# Sequence changes in a nanobody against an HTH marR-type domain-containing protein

The target is the HTH marR-type domain-containing protein from Candidatus Thorarchaeota, possibly one domain of it: MAFQLPGSALVVLRSLARSGPMSPKEITSTTKLPPRTVSSAIKRLSRLRLLRRVPDLQDMRKCLYGPNLEVAKEMVTKYGSDSMVAVQLSLILAVR

The starting binder is a nanobody, numbered sequentially along the chain: QVQLQESGGGLVQAGGSLRLSCAASGRTFRIAAMGWFRQAPGKEREFVATIYAGFPFTYYTDSVKGRFTISRDNAKNTVYLQMNSLKPDDTAVYYCAAAFDLGSDPRDREPKVYWGQGTQVTVSS

Predicted starting complex, target first:
Amino acid sequence: MAFQLPGSALVVLRSLARSGPMSPKEITSTTKLPPRTVSSAIKRLSRLRLLRRVPDLQDMRKCLYGPNLEVAKEMVTKYGSDSMVAVQLSLILAVR
Amino acid sequence: QVQLQESGGGLVQAGGSLRLSCAASGRTFRIAAMGWFRQAPGKEREFVATIYAGFPFTYYTDSVKGRFTISRDNAKNTVYLQMNSLKPDDTAVYYCAAAFDLGSDPRDREPKVYWGQGTQVTVSS
Repeated sequence: MAFQLPGSALVVLRSLARSGPMSPKEITSTTKLPPRTVSSAIKRLSRLRLLRRVPDLQDMRKCLYGPNLEVAKEMVTKYGSDSMVAVQLSLILAVR
Repeated sequence: QVQLQESGGGLVQAGGSLRLSCAASGRTFRIAAMGWFRQAPGKEREFVATIYAGFPFTYYTDSVKGRFTISRDNAKNTVYLQMNSLKPDDTAVYYCAAAFDLGSDPRDREPKVYWGQGTQVTVSS
């Protein structure tokens, strides 16, 4: 089976690329995914280094997650532009 | 380490405009967000606006929405705060802040947020 992101991880990553950095609660609210699904997606994306964490300047007790676009570009190169994961990530990189 | 230098403050009449600048130097590759805070005499420092690296996403406190605009010049590692329709209640010392990418290592003891020295904005009625 060719390497690819799970659908829920892709939904989360796309939401972050479109809407900007969000807390897990905001990701849950925005994607309408179950909270445990969001938590699992964040863990998966973090292990792949596809997320970055940043303090929330509006509430510095919280952290926000945003996409790590440099790692996404590296993965497209690593797996080749015609691989399944590269296609998924290329669509994320095109979101503006 | 990151150093932040604010400029552009001053005295202006109500209804006027000012543009603040904040130039970052040092380990700027670590900066994931920059923003502006302000502190009026006798009050706590409050959030004004933030902008995130790599994206055109901006956020504002409610009292400045529609009047203030934060923007960034990535080539100069500089953020700006355009302040229009200024009111006496906007009088404060304005501080630039930069938040680092937290990374994955919880033992990293570098400060998570860096602050500038502040620039005074005074709005006369």

The structures and the effects on binding described below are all computed, presumably reasonable guesses rather than measured results.

1. The first mutant carries four edits: A to L at position 33 in the first CDR loop, and P to Y at 56, F to Y at 57 and Y to K at 59 in the second. In the starting design, A33 only grazes target residues V54 and L57, and P56 has no lasting contact. F57 lies against R18, S19, G20 and P21, while the side chain of Y59 hydrogen-bonds to the backbone of S19. The mutant ranks better than the starting design and becomes the parent. L33 now packs firmly on V54 and L57, Y57 hydrogen-bonds to the backbone of A17 and reaches R96, and K59 bonds to the backbone of P21. The unchanged Y52 also gains contact with G66 and a hydrogen bond to the backbone of P67. The larger greasy side chain at 33 probably helps, but the four edits are not separated.

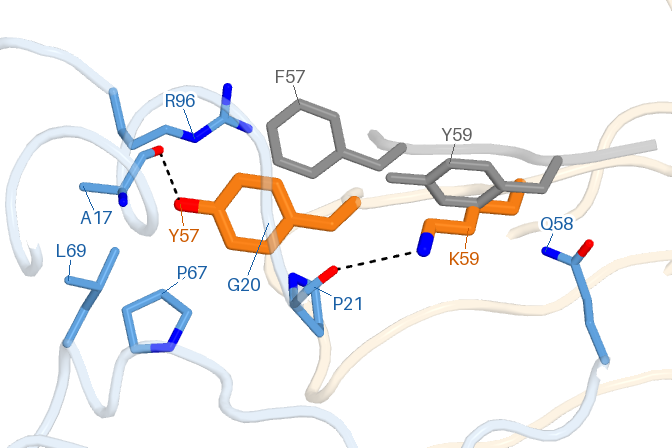
F to Y at position 57 and Y to K at position 59, with old side chains in gray, new ones in orange and target residues A17, G20, P21, Q58, P67, L69 and R96 in blue. Dashes in these pictures mark polar contacts in a single prediction; the discussion ignores those that don't recur across predictions.

2. The next edit is A to E at position 32, in the first CDR loop. In the parent, A32 lies close to R52 and V54 on a target strand but hardly meets them. The mutant is predicted to bind worse, and the parent stays. This happens even though E32 packs on both residues and forms a salt bridge with R52. Elsewhere, Y52 loses its contact with G66 and its hydrogen bond to P67, and F55 comes away from L69. The new charge pair probably does not repay those losses.

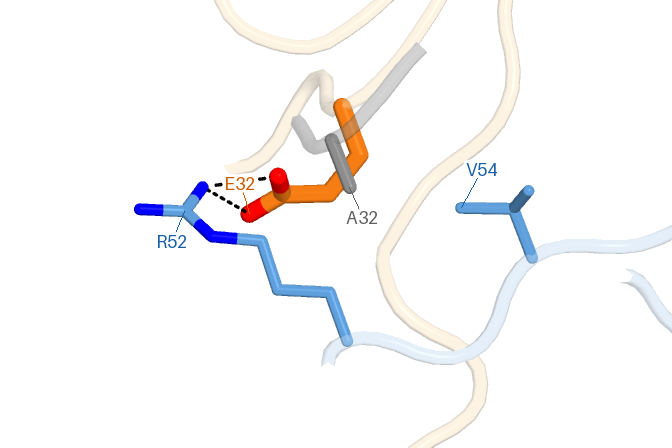
A to E at position 32, beside target residues R52 and V54.

3. Here Y becomes P at position 57, in the second CDR loop. The parent's Y57 packs on A17, S19, G20, P21 and R96, and its side chain hydrogen-bonds to the backbone of A17. The modelled interaction gets much weaker, so the edit is dropped. P57 keeps only S19, and Y52 again loses G66 and its bond to P67. The likely reason is size: proline is too small to cover the surface that the aromatic ring covers.

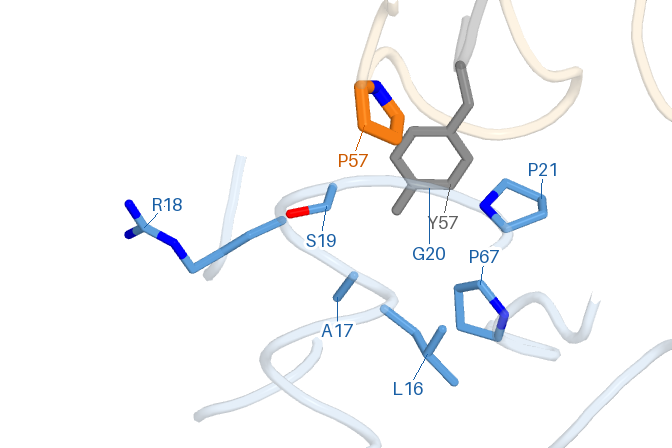
Y to P at position 57, near target residues L16, A17, R18, S19, G20, P21 and P67.

4. The edit is T to S at position 50, at the start of the second CDR loop, where T50 just brushes L57 of the target. The mutant ranks better, and S50 is carried forward in the new parent. The serine meets L57 as lightly as the threonine does, and no other contact changes. The contacts therefore do not explain the gain.

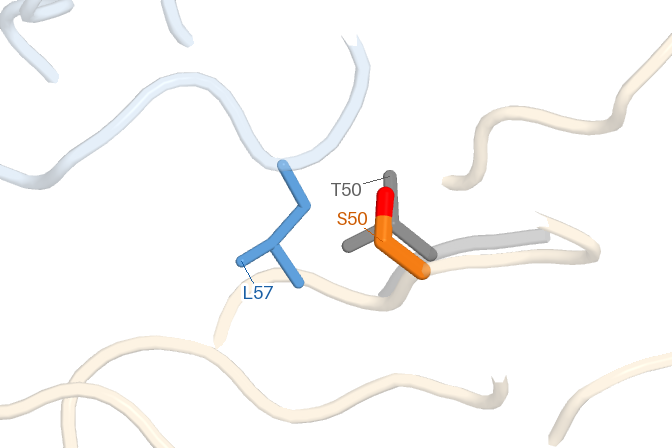
T to S at position 50, facing target residue L57.

5. Four edits come together: L to Q at 33, Y to S at 52, F to L at 55 and Y to F at 57. In the parent, L33 packs on V54 and L57, and Y52 on P21, R52, G66 and P67, with a hydrogen bond to the backbone of P67. F55 touches L69 and R96. Y57 covers S19, G20 and P21 and bonds to the backbone of A17. Together the edits are predicted to diminish binding greatly, and none is kept. Q33 holds L57 and bonds to its backbone, but S52 only grazes P21, L55 has no lasting contact and F57 keeps only S19. The loss of surface contact is the probable cause, though no single edit can be blamed.

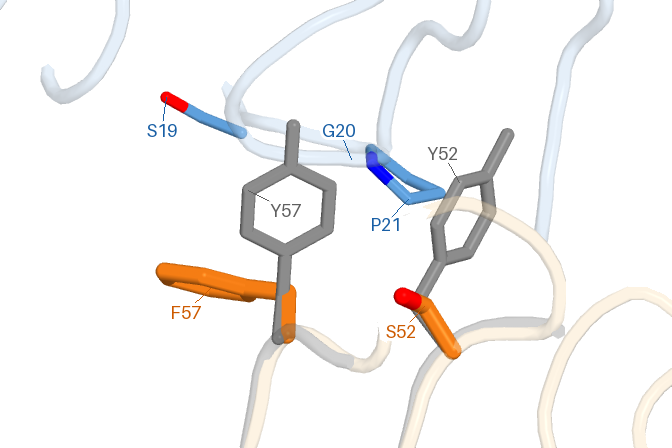
Y to F at position 57 and Y to S at position 52, near target residues S19, G20 and P21, with the old binder laid onto the new pose.

6. This mutant combines L to D at 33, S to Y at 50, Y to H at 52 and Y to L at 57. The parent's residues are as before: L33 on V54 and L57, S50 lightly against L57, Y52 across P21, R52, G66 and P67, and Y57 against S19, G20 and P21. The mutant ranks far worse, and the parent is unchanged. The model finds no placement it can trust, so the new contacts cannot be read. A charged aspartate in place of a leucine that sits on greasy residues may contribute, but the edits are not separated.

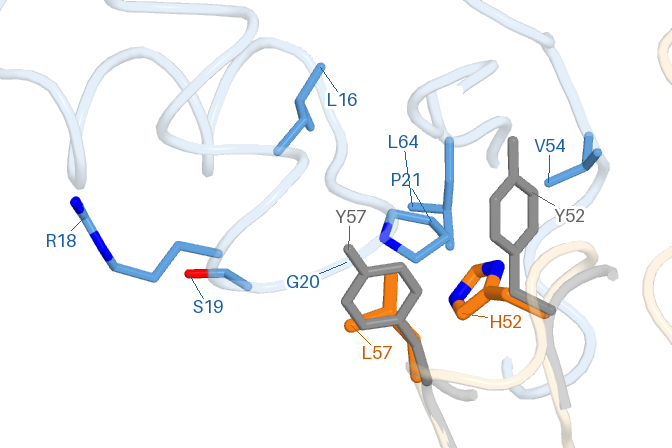
Y to L at position 57 and Y to H at position 52, near target residues L16, R18, S19, G20, P21, V54 and L64, with the mutant laid onto the parent's pose.

7. Two edits are made: A to R at position 32 and V to W at position 113, in the third CDR loop. A32 sits lightly by R52 and V54, and V113 lightly by P55, L57 and M60. The pair is predicted to bind far worse and is not kept. W113 does pack more fully on its three neighbors, and R32 forms a salt bridge with E70. However, R32 also lies close to R52, and Y52 loses its contacts with G66 and P67. Repulsion between the two arginines is a plausible reason, although the tryptophan's share is unknown.

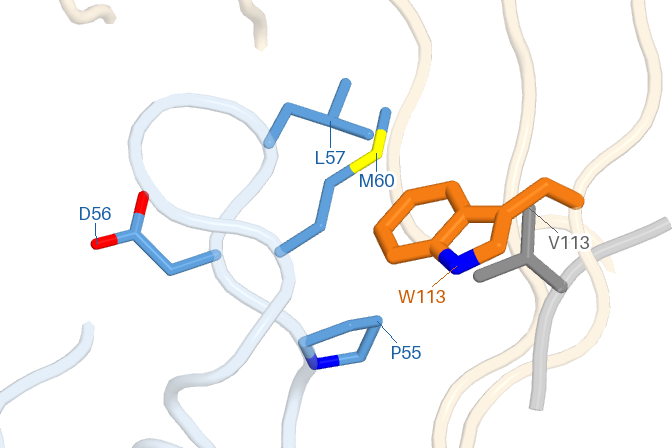
V to W at position 113, beside target residues P55, D56, L57 and M60.

8. Position 57 changes again, now from Y to I. The parent's tyrosine packs on S19, G20 and P21 and bonds to the backbone of A17. The mutant ranks worse, and Y57 remains. I57 touches only G20. K59 gains a bond to the backbone of P21, and D101 exchanges its bond to the backbone of R53 for a salt bridge with R52. Isoleucine is greasy but lacks a broad aromatic ring, which probably accounts for the lost coverage.

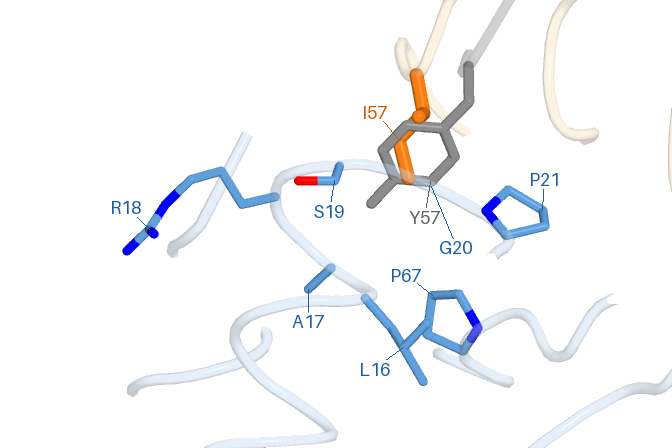
Y to I at position 57, near target residues L16, A17, R18, S19, G20, P21 and P67.

9. In the third CDR loop, L becomes M at position 102. L102 packs on R53, V54 and P55, and its backbone hydrogen-bonds with the backbone of R53. The predicted binding is essentially unchanged, and the parent is kept. M102 preserves all of this and adds contact with C63. The two side chains are similarly greasy and similar in size, which probably makes them interchangeable here.

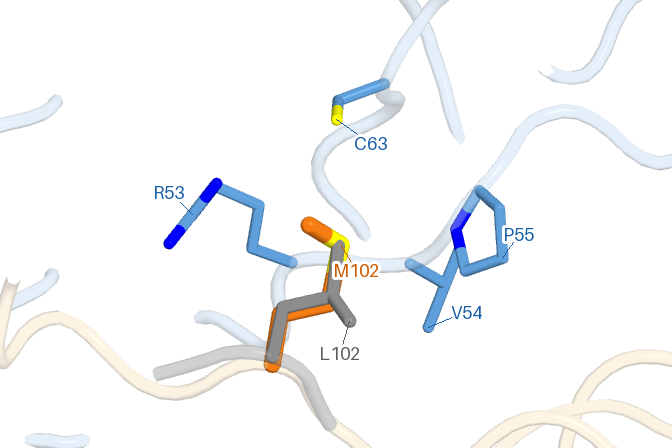
L to M at position 102, against target residues R53, V54, P55 and C63.

10. The mutant has L to F at 33, Y to E at 57, L to E at 102 and V to L at 113. These positions meet, in order, V54 and L57; S19, G20 and P21; R53, V54 and P55; and, only lightly, P55, L57 and M60. The modelled interaction becomes far weaker, and all four edits are dropped. The placement is again too uncertain for contacts to be read. Putting a charged glutamate where L102 lies against V54 and P55 is a likely handicap, but the result belongs to the group.

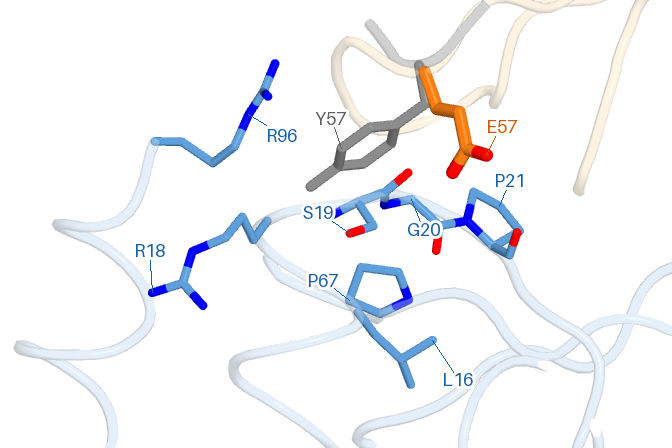
Y to E at position 57, near target residues L16, R18, S19, G20, P21, P67 and R96, with the mutant laid onto the parent's pose.

11. L102 is edited once more, this time to I. It starts from the same packing on R53, V54 and P55 and the same backbone pairing with R53. The mutant ranks level with the parent, which stays in place. I102 reproduces every one of these contacts. A greasy side chain of equal size probably serves equally well.

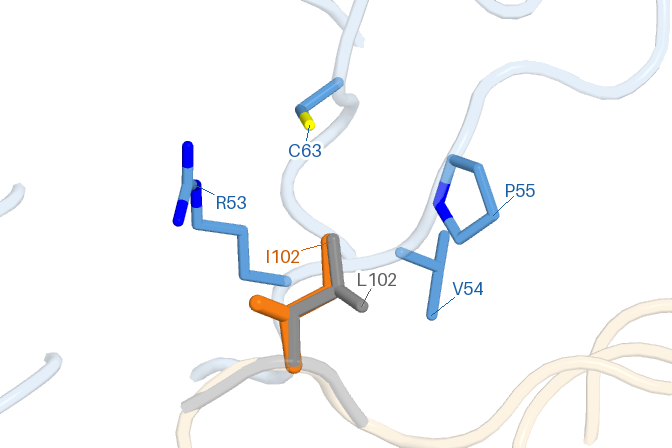
L to I at position 102, against target residues R53, V54, P55 and C63.

12. The edit is A to I at position 99, early in the third CDR loop, where A99 packs on P55. It is predicted to diminish binding strongly and is rejected. I99 touches more of the target, adding L57 and M60 to P55, yet the whole binder shifts. L33 leaves V54, framework residue F37 leaves M60, and Y52 leaves G66. The larger side chain probably needs room that the parent's pose does not offer.

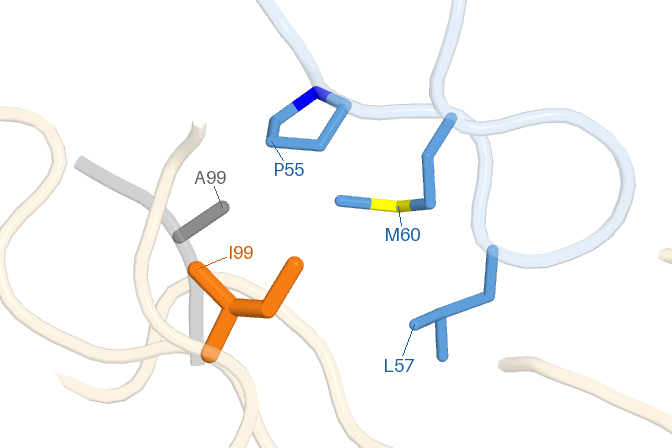
A to I at position 99, beside target residues P55, L57 and M60.

13. Four edits are combined: L to A at 33, Y to F at 52, F to I at 100 and L to T at 102. L33, Y52 and L102 hold their usual contacts in the parent, and F100 lies loosely by R53, V54 and P55. The mutant is predicted to bind worse, and the parent stays. A33 barely meets V54 and L57, and F52 loses P67 and the hydrogen bond to its backbone. T102 keeps the backbone pairing and adds a side-chain bond to R53, but no longer packs on V54 and P55. Reduced greasy contact probably matters, with no edit isolated.

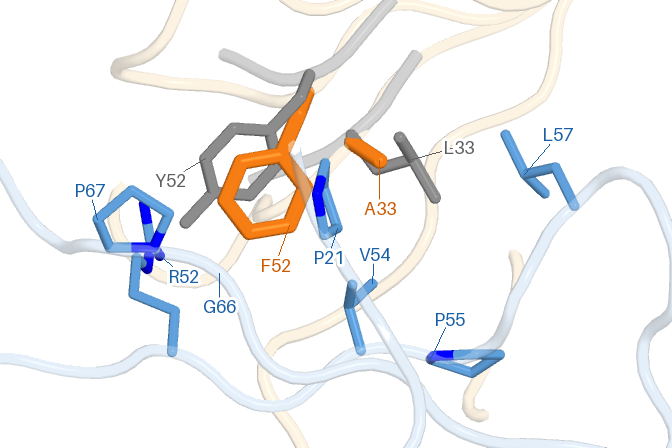
Y to F at position 52 and L to A at position 33, near target residues P21, R52, V54, P55, L57, G66 and P67.

14. Two neighbors in the third CDR loop change: D to E at 101 and G to R at 103. D101 packs on R52 and its side chain bonds to the backbone of R53, while G103 lies loosely by R53. The mutant ranks about the same, so the parent is retained. E101 gives up the bond to R53 but forms a salt bridge with R52, and R103 finds no lasting contact. Keeping a negative charge near R52 probably preserves the interaction.

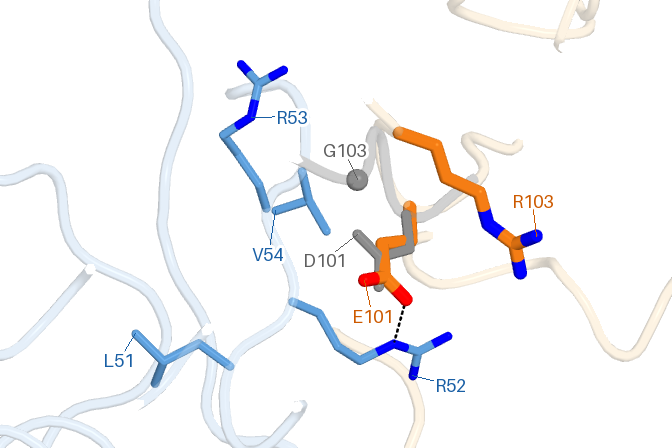
D to E at position 101 and G to R at position 103, near target residues L51, R52, R53 and V54.

15. This mutant pairs G to W at position 35, at the end of the first CDR loop, with L to V at position 102. G35 just touches L57, and L102 holds R53, V54 and P55. The modelled interaction gets much weaker, and neither edit is kept. W35 packs on P55 and L57, but the binder shifts, V102 loses its contacts, and F37 and F47 come away from M60 and L57. The bulk of tryptophan in place of glycine is the likelier cause, though the edits are not tested apart.

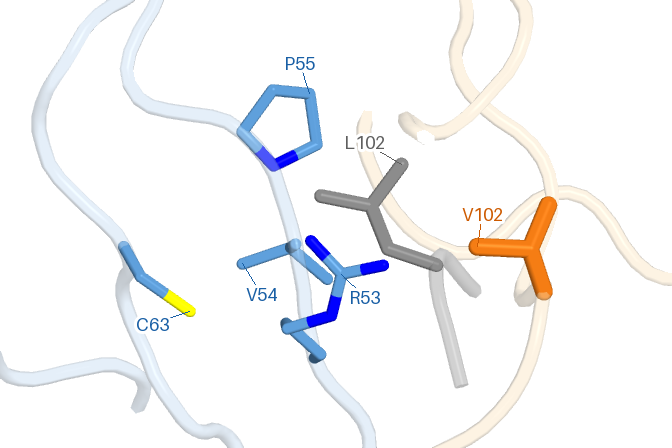
L to V at position 102, against target residues R53, V54, P55 and C63.

16. The edits are F to G at position 55 and Y to F at position 57. F55 packs on L69 and R96. Y57 packs on S19, G20 and P21 and bonds to the backbone of A17. The pair is predicted to boost binding, and the mutant becomes the parent. G55 touches nothing steadily, but Y56 now reaches L69. F57 gives up the hydrogen bond and spreads over A17, S19, G20, P21, P67 and R96. The wider aromatic contact probably outweighs the lost bond, although the two edits share the credit.

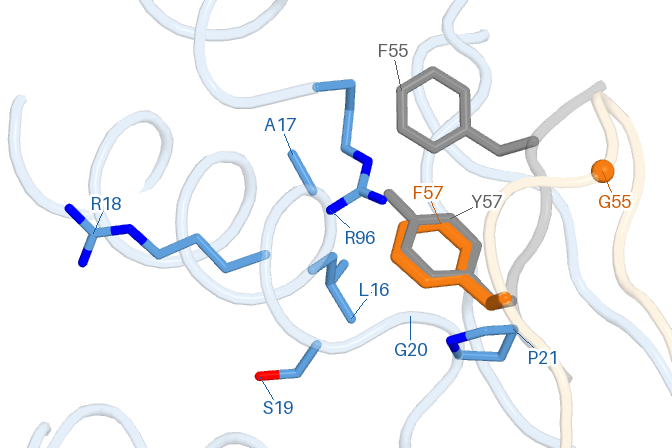
Y to F at position 57 and F to G at position 55, near target residues L16, A17, R18, S19, G20, P21 and R96.

17. K becomes V at position 59, at the edge of the second CDR loop. K59 lies loosely near P21, Q58 and L64. Predicted binding holds level, and the parent is kept. V59 grazes only Q58, while K112 gains a side-chain bond to the backbone of M60. With so little contact to lose, the position probably tolerates either residue.

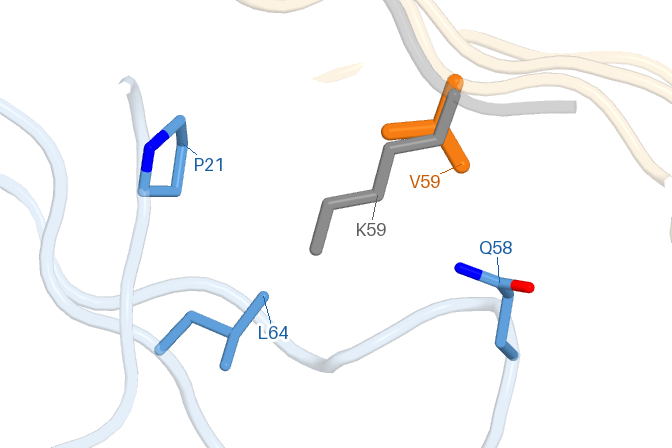
K to V at position 59, near target residues P21, Q58 and L64.

18. Four edits come together: L to E at 33, G to V at 35, Y to F at 52 and D to Q at 101. L33 packs on V54 and L57, G35 brushes L57, and Y52 bonds to the backbones of G66 and P67. D101 packs on R52 and bonds to the backbone of R53. The mutant ranks far worse, and the parent stands. E33 makes only light contact, F52 loses both bonds, and Q101 keeps R52 but not the bond to R53. F37, F47 and W115 also lose contacts. A charge at greasy position 33 is one plausible reason among several.

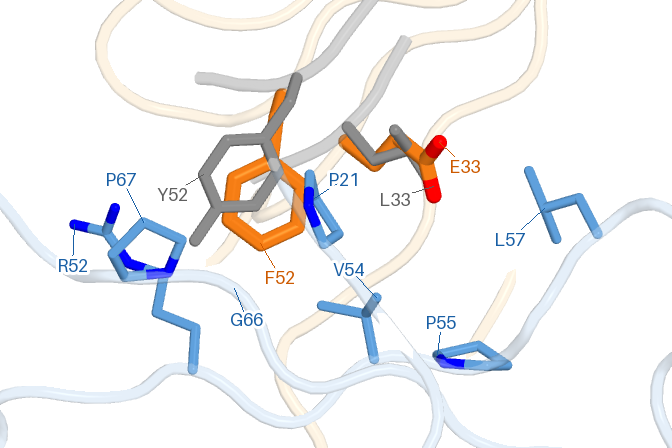
Y to F at position 52 and L to E at position 33, near target residues P21, R52, V54, P55, L57, G66 and P67.

The best design overall is the mutant of paragraph 16, predicted to bind far better than the starting design. It carries L33, S50, G55, Y56 and K59, with F57 restored to the starting residue: QVQLQESGGGLVQAGGSLRLSCAASGRTFRIALMGWFRQAPGKEREFVASIYAGGYFTKYTDSVKGRFTISRDNAKNTVYLQMNSLKPDDTAVYYCAAAFDLGSDPRDREPKVYWGQGTQVTVSS

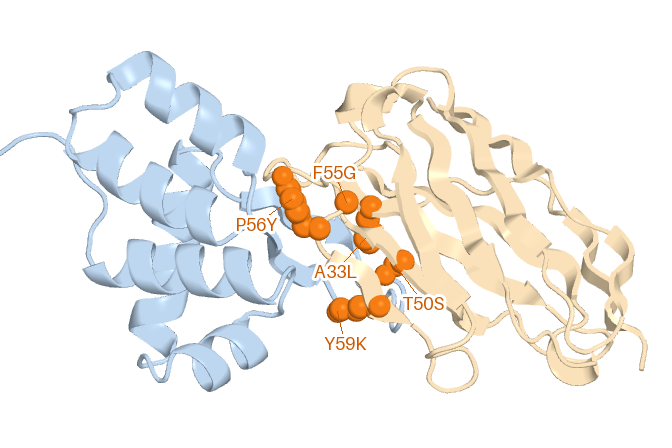
The whole final complex, with the target in pale blue, the binder in pale orange and the side chains that differ from the start as orange spheres.

**What this target wants from a binder**

The predictions favor an aromatic residue at position 57, against A17 to P21. Both Y and F occur in favored designs, while P and I each rank worse alone. Tyrosine at 52, reaching P21, R52, G66 and P67, also looks valuable: every mutant that replaces it ranks worse, though always alongside other edits. The same doubt applies to leucine at 33, which covers V54 and L57. It arrives in a favorable group, and every group that replaces it does worse.

Position 102 wants a greasy side chain over V54 and P55, with its backbone paired to R53. L, M and I serve about equally, while T, V and E appear only in groups that rank worse. At 101, an acid suits R52: E is tolerated alongside R103, whereas Q occurs in a failing group. Framework residues F37, F47 and W115 complete the contact with L57, Q58 and M60.

Small residues are favored where space seems short. Isoleucine at 99 is strongly unfavorable on its own, and larger residues at 35 appear only in poor groups. At 32, glutamate ranks worse despite its salt bridge, and arginine fares badly alongside W113. Serine at 50 is preferred to threonine for reasons the contacts do not show, and 59 accepts K or V. Above all, the predictions advise against gaining one new contact at the cost of those made by Y52 and the framework.